Q: How can a small protein grip a site where oily side chains, which favour burial, lie among charged and polar groups that give up water only for a suitable partner? That is the problem facing a 67-residue minibinder against phosphopantetheine adenylyltransferase from Parvibaculum lavamentivorans.

The target sequence is: MARIGLYPGTFDPMTNGHLDIIRRGLKLVDHLIVAIGVNATKTPLLTLEERFQLIEQEAGPIAKELGSKISTASFSGLVVNAADEHGATVILRGLRGAVDFEYETQMVGMNRVMNPHVETVFLAASPDTQFISSTLVRQIAGMDGDISPFVPPHVKAKVLARVAEQKKSR

The starting binder is: MSPRELFKEFVIRLAEVMKDMAKGRADDDDLRRLLAEARRELTPTNFEQFYRFMKAMVYRYDNYDDQ

A: Each candidate carries mutations in the binder and is compared with the template, the best design so far. The structures and all effects on binding are computed predictions, not measurements.

Q: The starting binder has no reliable placement on the target, so its contacts are unknown. Is A15→G in helix 1, with Y61→I in helix 3, an upgrade?

A: Yes, a predicted upgrade, and this becomes the template. G15 grazes target L78 and M110, and I61 grazes target N39 and K42. Smaller side chains may let the helices settle, but these faint contacts explain little, and neither mutation can be credited alone.

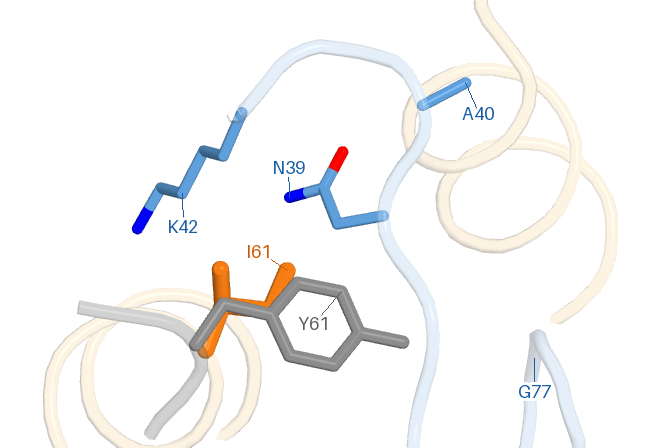
Y61→I near target N39, A40 and K42, with the old side chain gray, the new one orange and target residues blue. Only one of the repeated predictions is pictured each time, with dashes for its possible hydrogen bonds; a bond that most other predictions lack is treated as absent in the text.

Q: D65, in the binder's tail, hydrogen-bonds to target T10, makes backbone hydrogen bonds with H18 and S134, and forms a salt bridge with R138. Is D65→A likely to harm binding?

A: Yes, it is predicted to be harmful, and the binder's placement becomes uncertain. Alanine can neither pair with arginine nor accept a side-chain hydrogen bond, so the carboxylate probably anchors the tail.

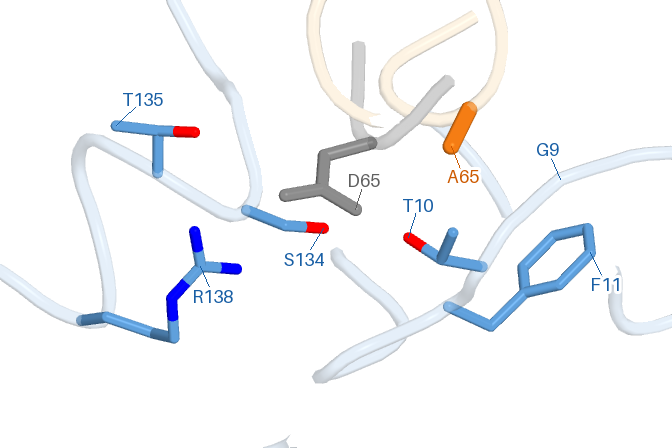
D65→A beside target T10, S134 and R138.

Q: In helix 3, Q49 hydrogen-bonds to target Q106. R60 rests on target M107 and pairs with E104, but lies near the like charge of R93. Does Q49→H with R60→I give better affinity?

A: No, poorer predicted affinity, with no dependable bound structure. Histidine may miss the hydrogen bond, or β-branched isoleucine may suit the helix badly; the pair leaves the cause open.

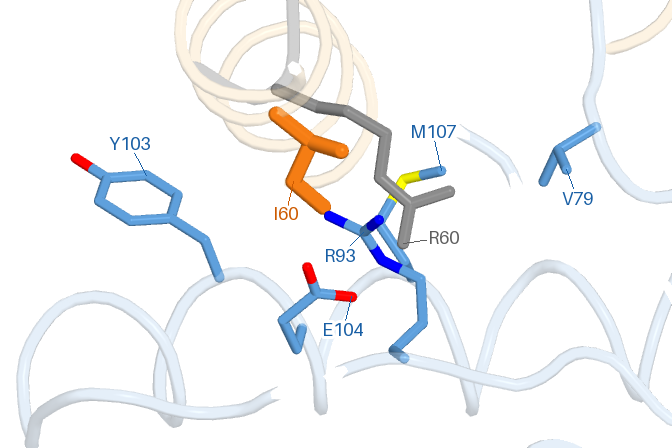
R60→I near target R93, E104 and M107.

Q: A22, in helix 1, shares a backbone hydrogen bond with target A40, and D65 holds its polar network. Is A22→P with D65→E favourable?

A: It is predicted to be neutral, so the template stays. P22 touches target T41 but loses the backbone bond. E65 keeps the salt bridge to target R138 without aspartate's hydrogen bonds, suggesting that the charge matters more than the exact network.

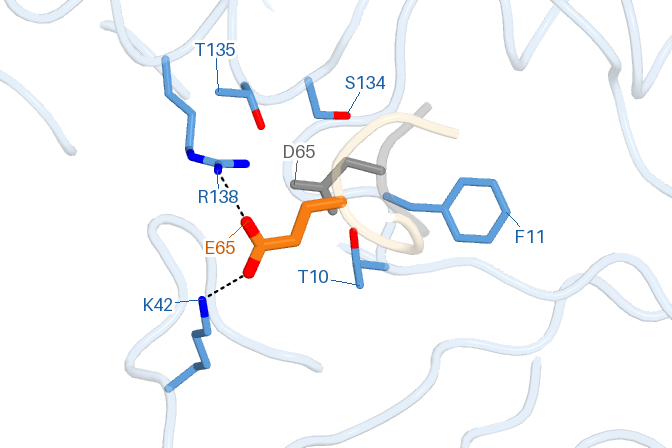
D65→E beside target T10, S134 and R138.

Q: Is A22→I, at that same backbone contact with target A40, an upgrade?

A: Yes, a predicted upgrade, and it is carried forward. I22 keeps the bond and leans against target G77, while binder K23 gains a hydrogen bond to the backbone of target S76. Covering this loop with a larger nonpolar group apparently outweighs a few contacts lost elsewhere on helix 1.

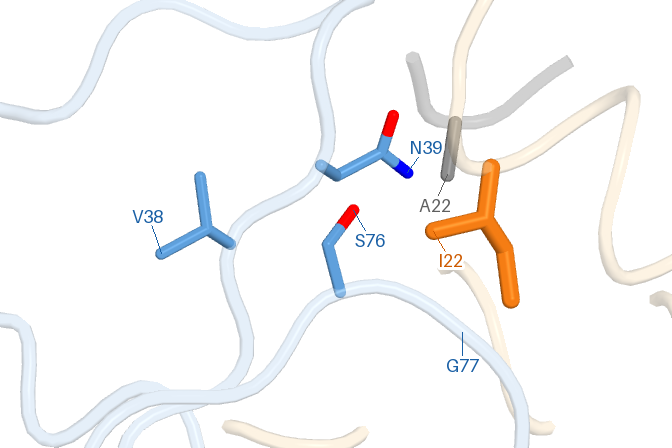
A22→I near target N39, S76 and G77.

Q: R60 still sits on target M107, attracted by E104 and repelled by R93. Is R60→L likely to be harmful?

A: No, it is predicted to be beneficial and joins the template. L60 nestles against target Y103, E104 and M107. Nonpolar contact and relief from repulsion probably repay the lost salt bridge. Isoleucine also removed the charge, so that earlier setback may reflect its shape or the accompanying Q49→H.

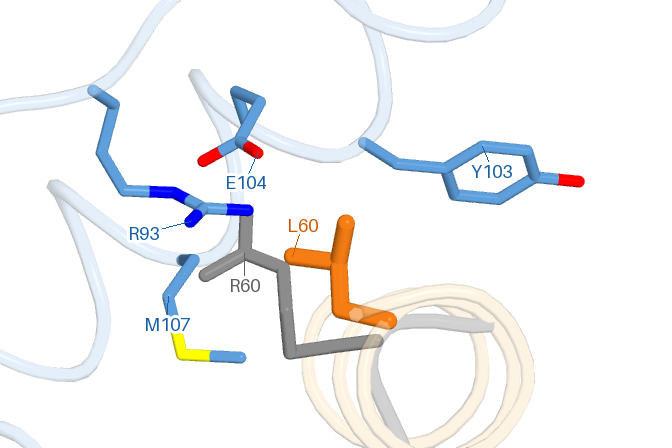
R60→L among target R93, Y103, E104 and M107.

Q: I12, in helix 1, makes no lasting contact with the target. Does I12→F give better affinity?

A: Yes, better predicted affinity, and the template takes it. F12 reaches target M114. The longer aromatic side chain likely bridges a gap, and methionine's polarizable sulfur is a good partner for a ring.

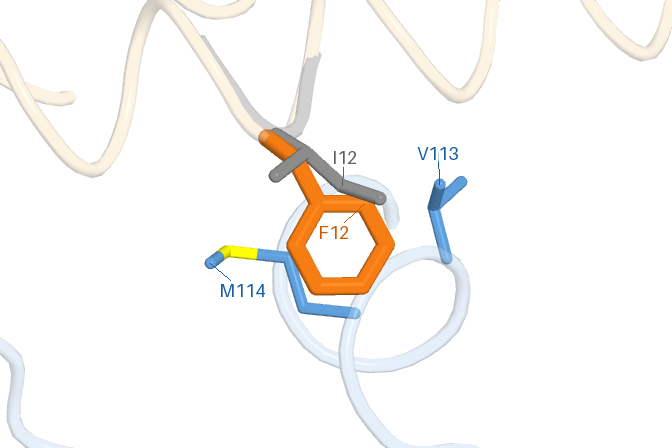
I12→F near target V113 and M114.

Q: K23 hydrogen-bonds to the backbone of target S76, and A56, in helix 3, lies against target Y103 and Q106. Is K23→L with A56→K favourable?

A: No, it is predicted to be strongly unfavourable, and the binder no longer settles convincingly. Leucine cannot supply the hydrogen bond, and lysine puts a long, charged chain where a methyl group fitted. Either could be responsible.

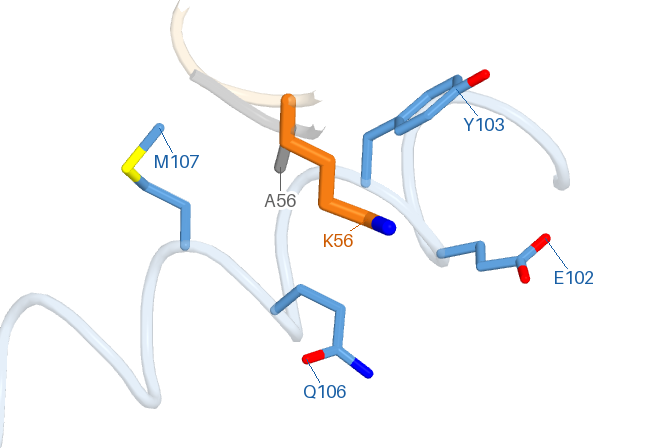
A56→K near target Y103, Q106 and M107.

Q: K8, early in helix 1, rests on target V113. Is K8→R an upgrade?

A: No, a sideways move in the predictions, and it is not kept. R8 only brushes V113, while binder D65 gains a hydrogen bond to target T135. Valine offers neither cation a polar partner, which may explain the indifference.

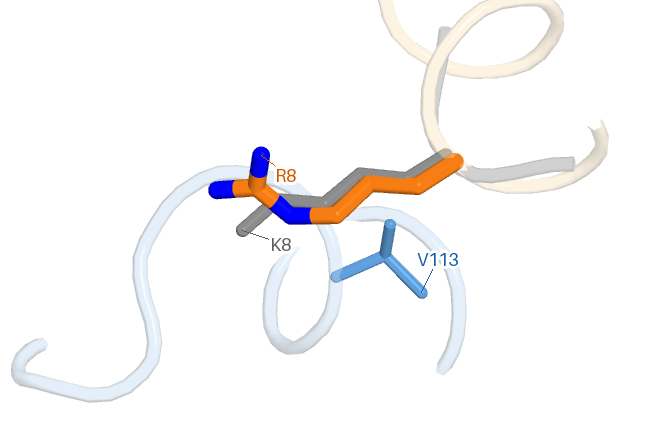
K8→R beside target V113.

Q: V11 touches target M110 and V113, and its neighbour F12 touches target M114. Is V11→S with F12→Y likely to be harmful?

A: Yes, it is predicted to be very harmful. S11 keeps only M110, and Y12 stays on M114. Both add a hydroxyl to an oily patch, probably paying to shed water without gaining a hydrogen bond to the target, though their shares cannot be separated.

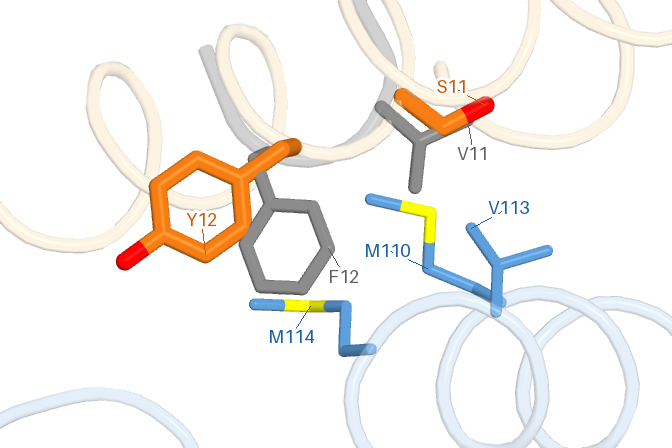
V11→S and F12→Y facing target M110, V113 and M114.

Q: K55, in helix 3, just skims target Y103. Does K55→R give better affinity?

A: No, about equal predicted affinity, so lysine stays. R55 is just as peripheral, and exchanging one positive charge for another there probably changes little.

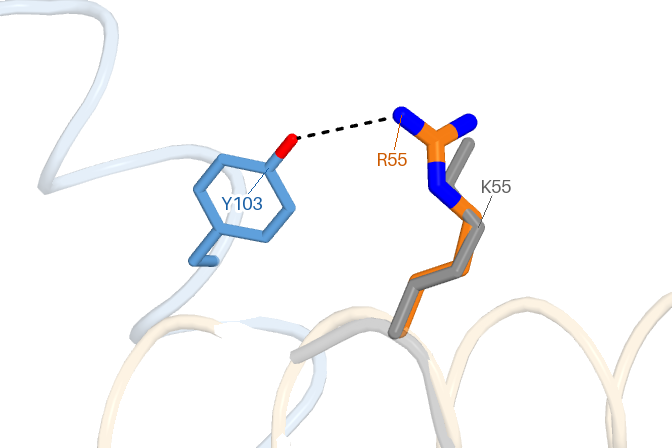
K55→R near target Y103.

Q: V11 meets target M110 and V113, while L60 meets target Y103, E104 and M107. Is V11→L with L60→W favourable?

A: No, the prediction is strongly unfavourable. L11 loses M110. W60 hydrogen-bonds to E104 and reaches target R93 but leaves Y103, and binder L14, K23 and A56 each lose a contact. Extra bulk at either position may push the helices out of their fit.

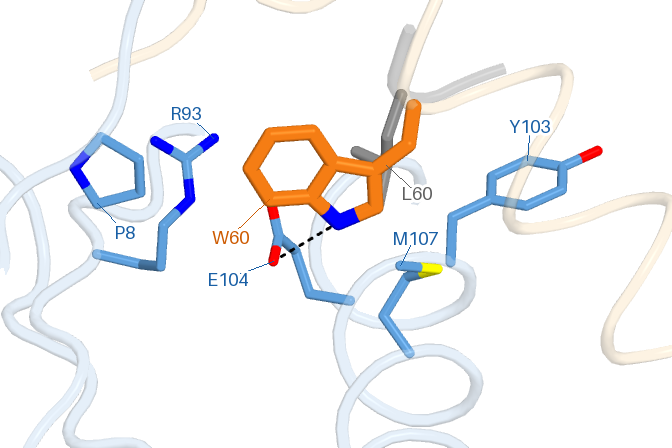
L60→W among target R93, Y103, E104 and M107.

Q: M57, in helix 3, lies on target M107 and M110. Is M57→L an upgrade?

A: No, a predicted sideways move, and the template is unchanged. L57 keeps both contacts and adds target L78. More nonpolar contact at this position apparently brings little.

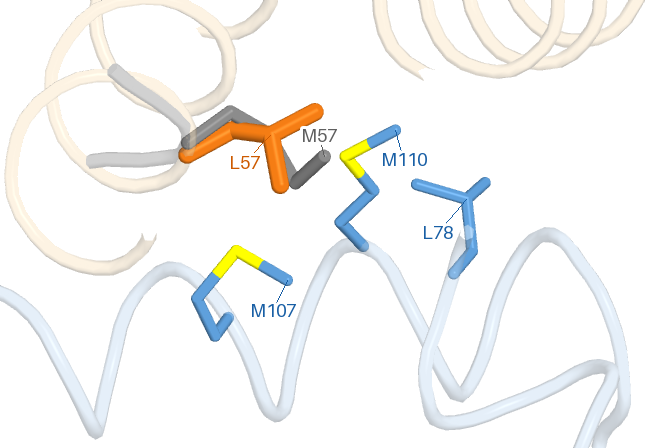
M57→L near target L78, M107 and M110.

Q: V11 sits on target M110 and V113. I22 now touches target N39, S76 and G77 and keeps its backbone bond with A40. Is V11→T with I22→M likely to be harmful?

A: Yes, the predicted harm is large. T11 keeps its contacts and adds target M114, but brings a hydroxyl into nonpolar surroundings. M22 loses S76, and binder K23 loses its hydrogen bond there. Every candidate that replaces V11 has fared much worse, which points to valine, although each also carries another mutation.

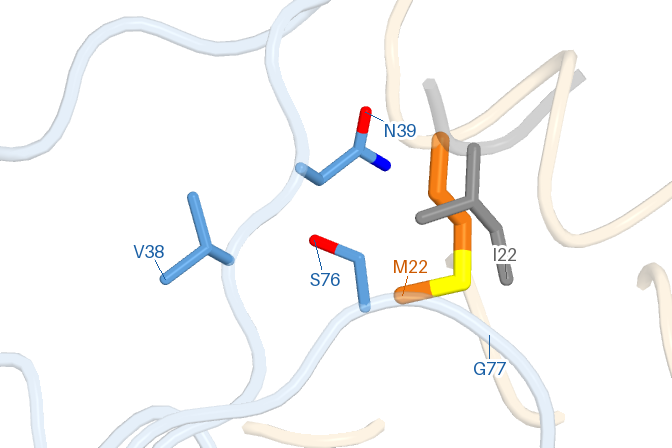
I22→M near target N39, S76 and G77.

Q: K19, in helix 1, is only loosely near target G77 and L78, and M57 lies on target M107 and M110. Does K19→E with M57→A give better affinity?

A: Yes, better predicted affinity, and both enter the template. E19 settles against G77 and L78 and hydrogen-bonds to the L78 backbone and target N81, while A57 retains only slight contact with the methionines. A carboxylate can accept bonds from amide groups, as lysine cannot, so E19 is a plausible source of the gain. The room freed by alanine could also contribute.

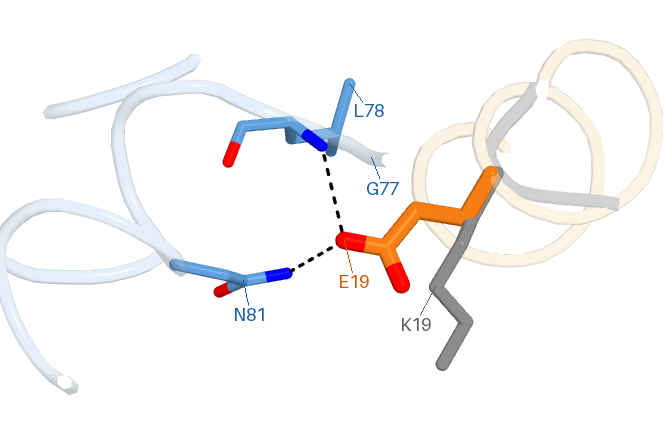
K19→E beside target G77, L78 and N81.

Q: In the tail, D66 touches target S133, makes a backbone hydrogen bond with R96 and hydrogen-bonds to the backbone of S134. Is D66→N favourable?

A: It is predicted to be neither favourable nor harmful, and is left out. N66 keeps the R96 and S133 contacts but loses the bond to S134, so that bond and the negative charge seem dispensable.

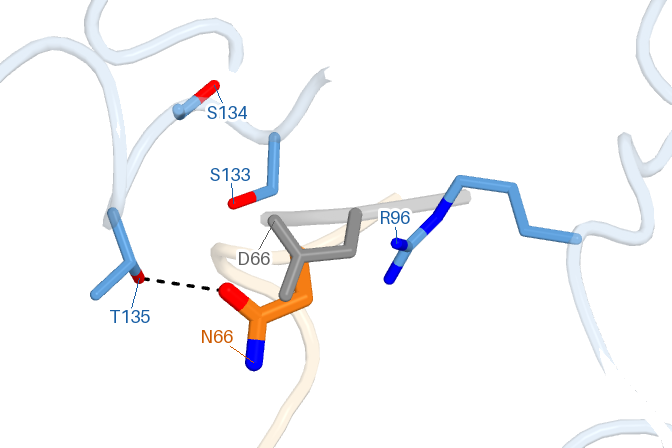
D66→N near target R96, S133 and S134.

Q: In helix 3, F53 lies across target Q106, G109, M110 and V113, and A56 meets target Y103 and Q106. Is F53→Y with A56→Y an upgrade?

A: No, a predicted downgrade. Y53 hydrogen-bonds to the G109 backbone but loses V113, and Y56 moves off Y103 onto target M107 and M110. Binder Y59 also loses its hydrogen bond to target D100. The added bulk may displace helix 3, though neither tyrosine is tested alone.

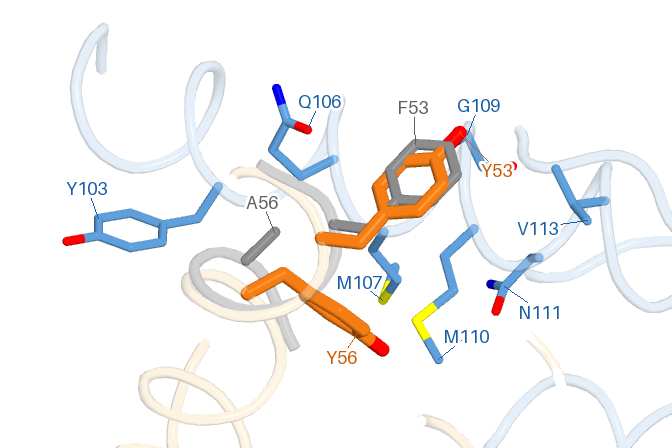
F53→Y and A56→Y along target Y103, Q106, G109 and M110.

Q: Which design is best overall?

A: The template carrying I12→F, A15→G, K19→E, A22→I, M57→A, R60→L and Y61→I. Its modelled interface is well defined, and it is predicted to bind far better than the starting design.

Its sequence is: MSPRELFKEFVFRLGEVMEDMIKGRADDDDLRRLLAEARRELTPTNFEQFYRFMKAAVYLIDNYDDQ

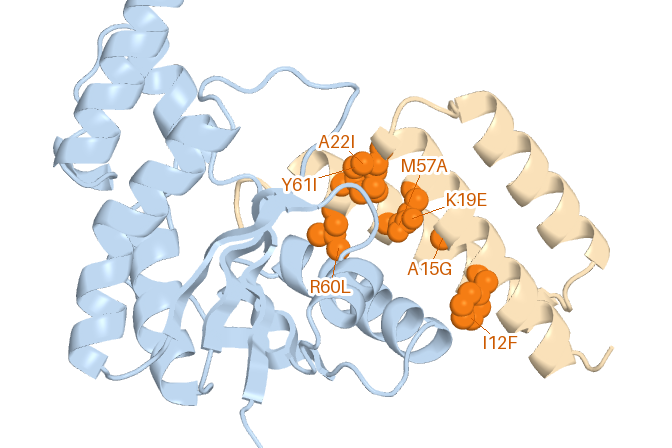
The final complex, with the target pale blue, the binder pale orange and side chains that differ from the start as orange spheres.

Q: What does this target want from a binder?

A: The predictions favour well-fitted nonpolar side chains along the target helix from Y103 to M114. Binder V11, F12, L14 and F53 cover the patch around target M110, V113 and M114, while small A56 and medium-sized L60 fit beside target Y103. At the target loops, they favour binder I22 against G77 and, less certainly, a hydrogen-bond acceptor at binder position 19 for the L78 backbone and N81.

The tail needs an acid at position 65 facing target R138. Its Y64 and Q67 add contacts around target R93, and binder Q49 and Y59 hydrogen-bond to target Q106 and D100, but none of these is tested alone. Conservative swaps at binder positions 8, 55, 57 and 66 make little predicted difference.

The predictions argue against removing the acid at binder position 65 or placing arginine at 60, next to target R93. More tentatively, because the evidence comes from paired mutations, they discourage replacing binder V11, adding hydroxyls to the oily patch, or putting bulkier side chains at 56 and 60.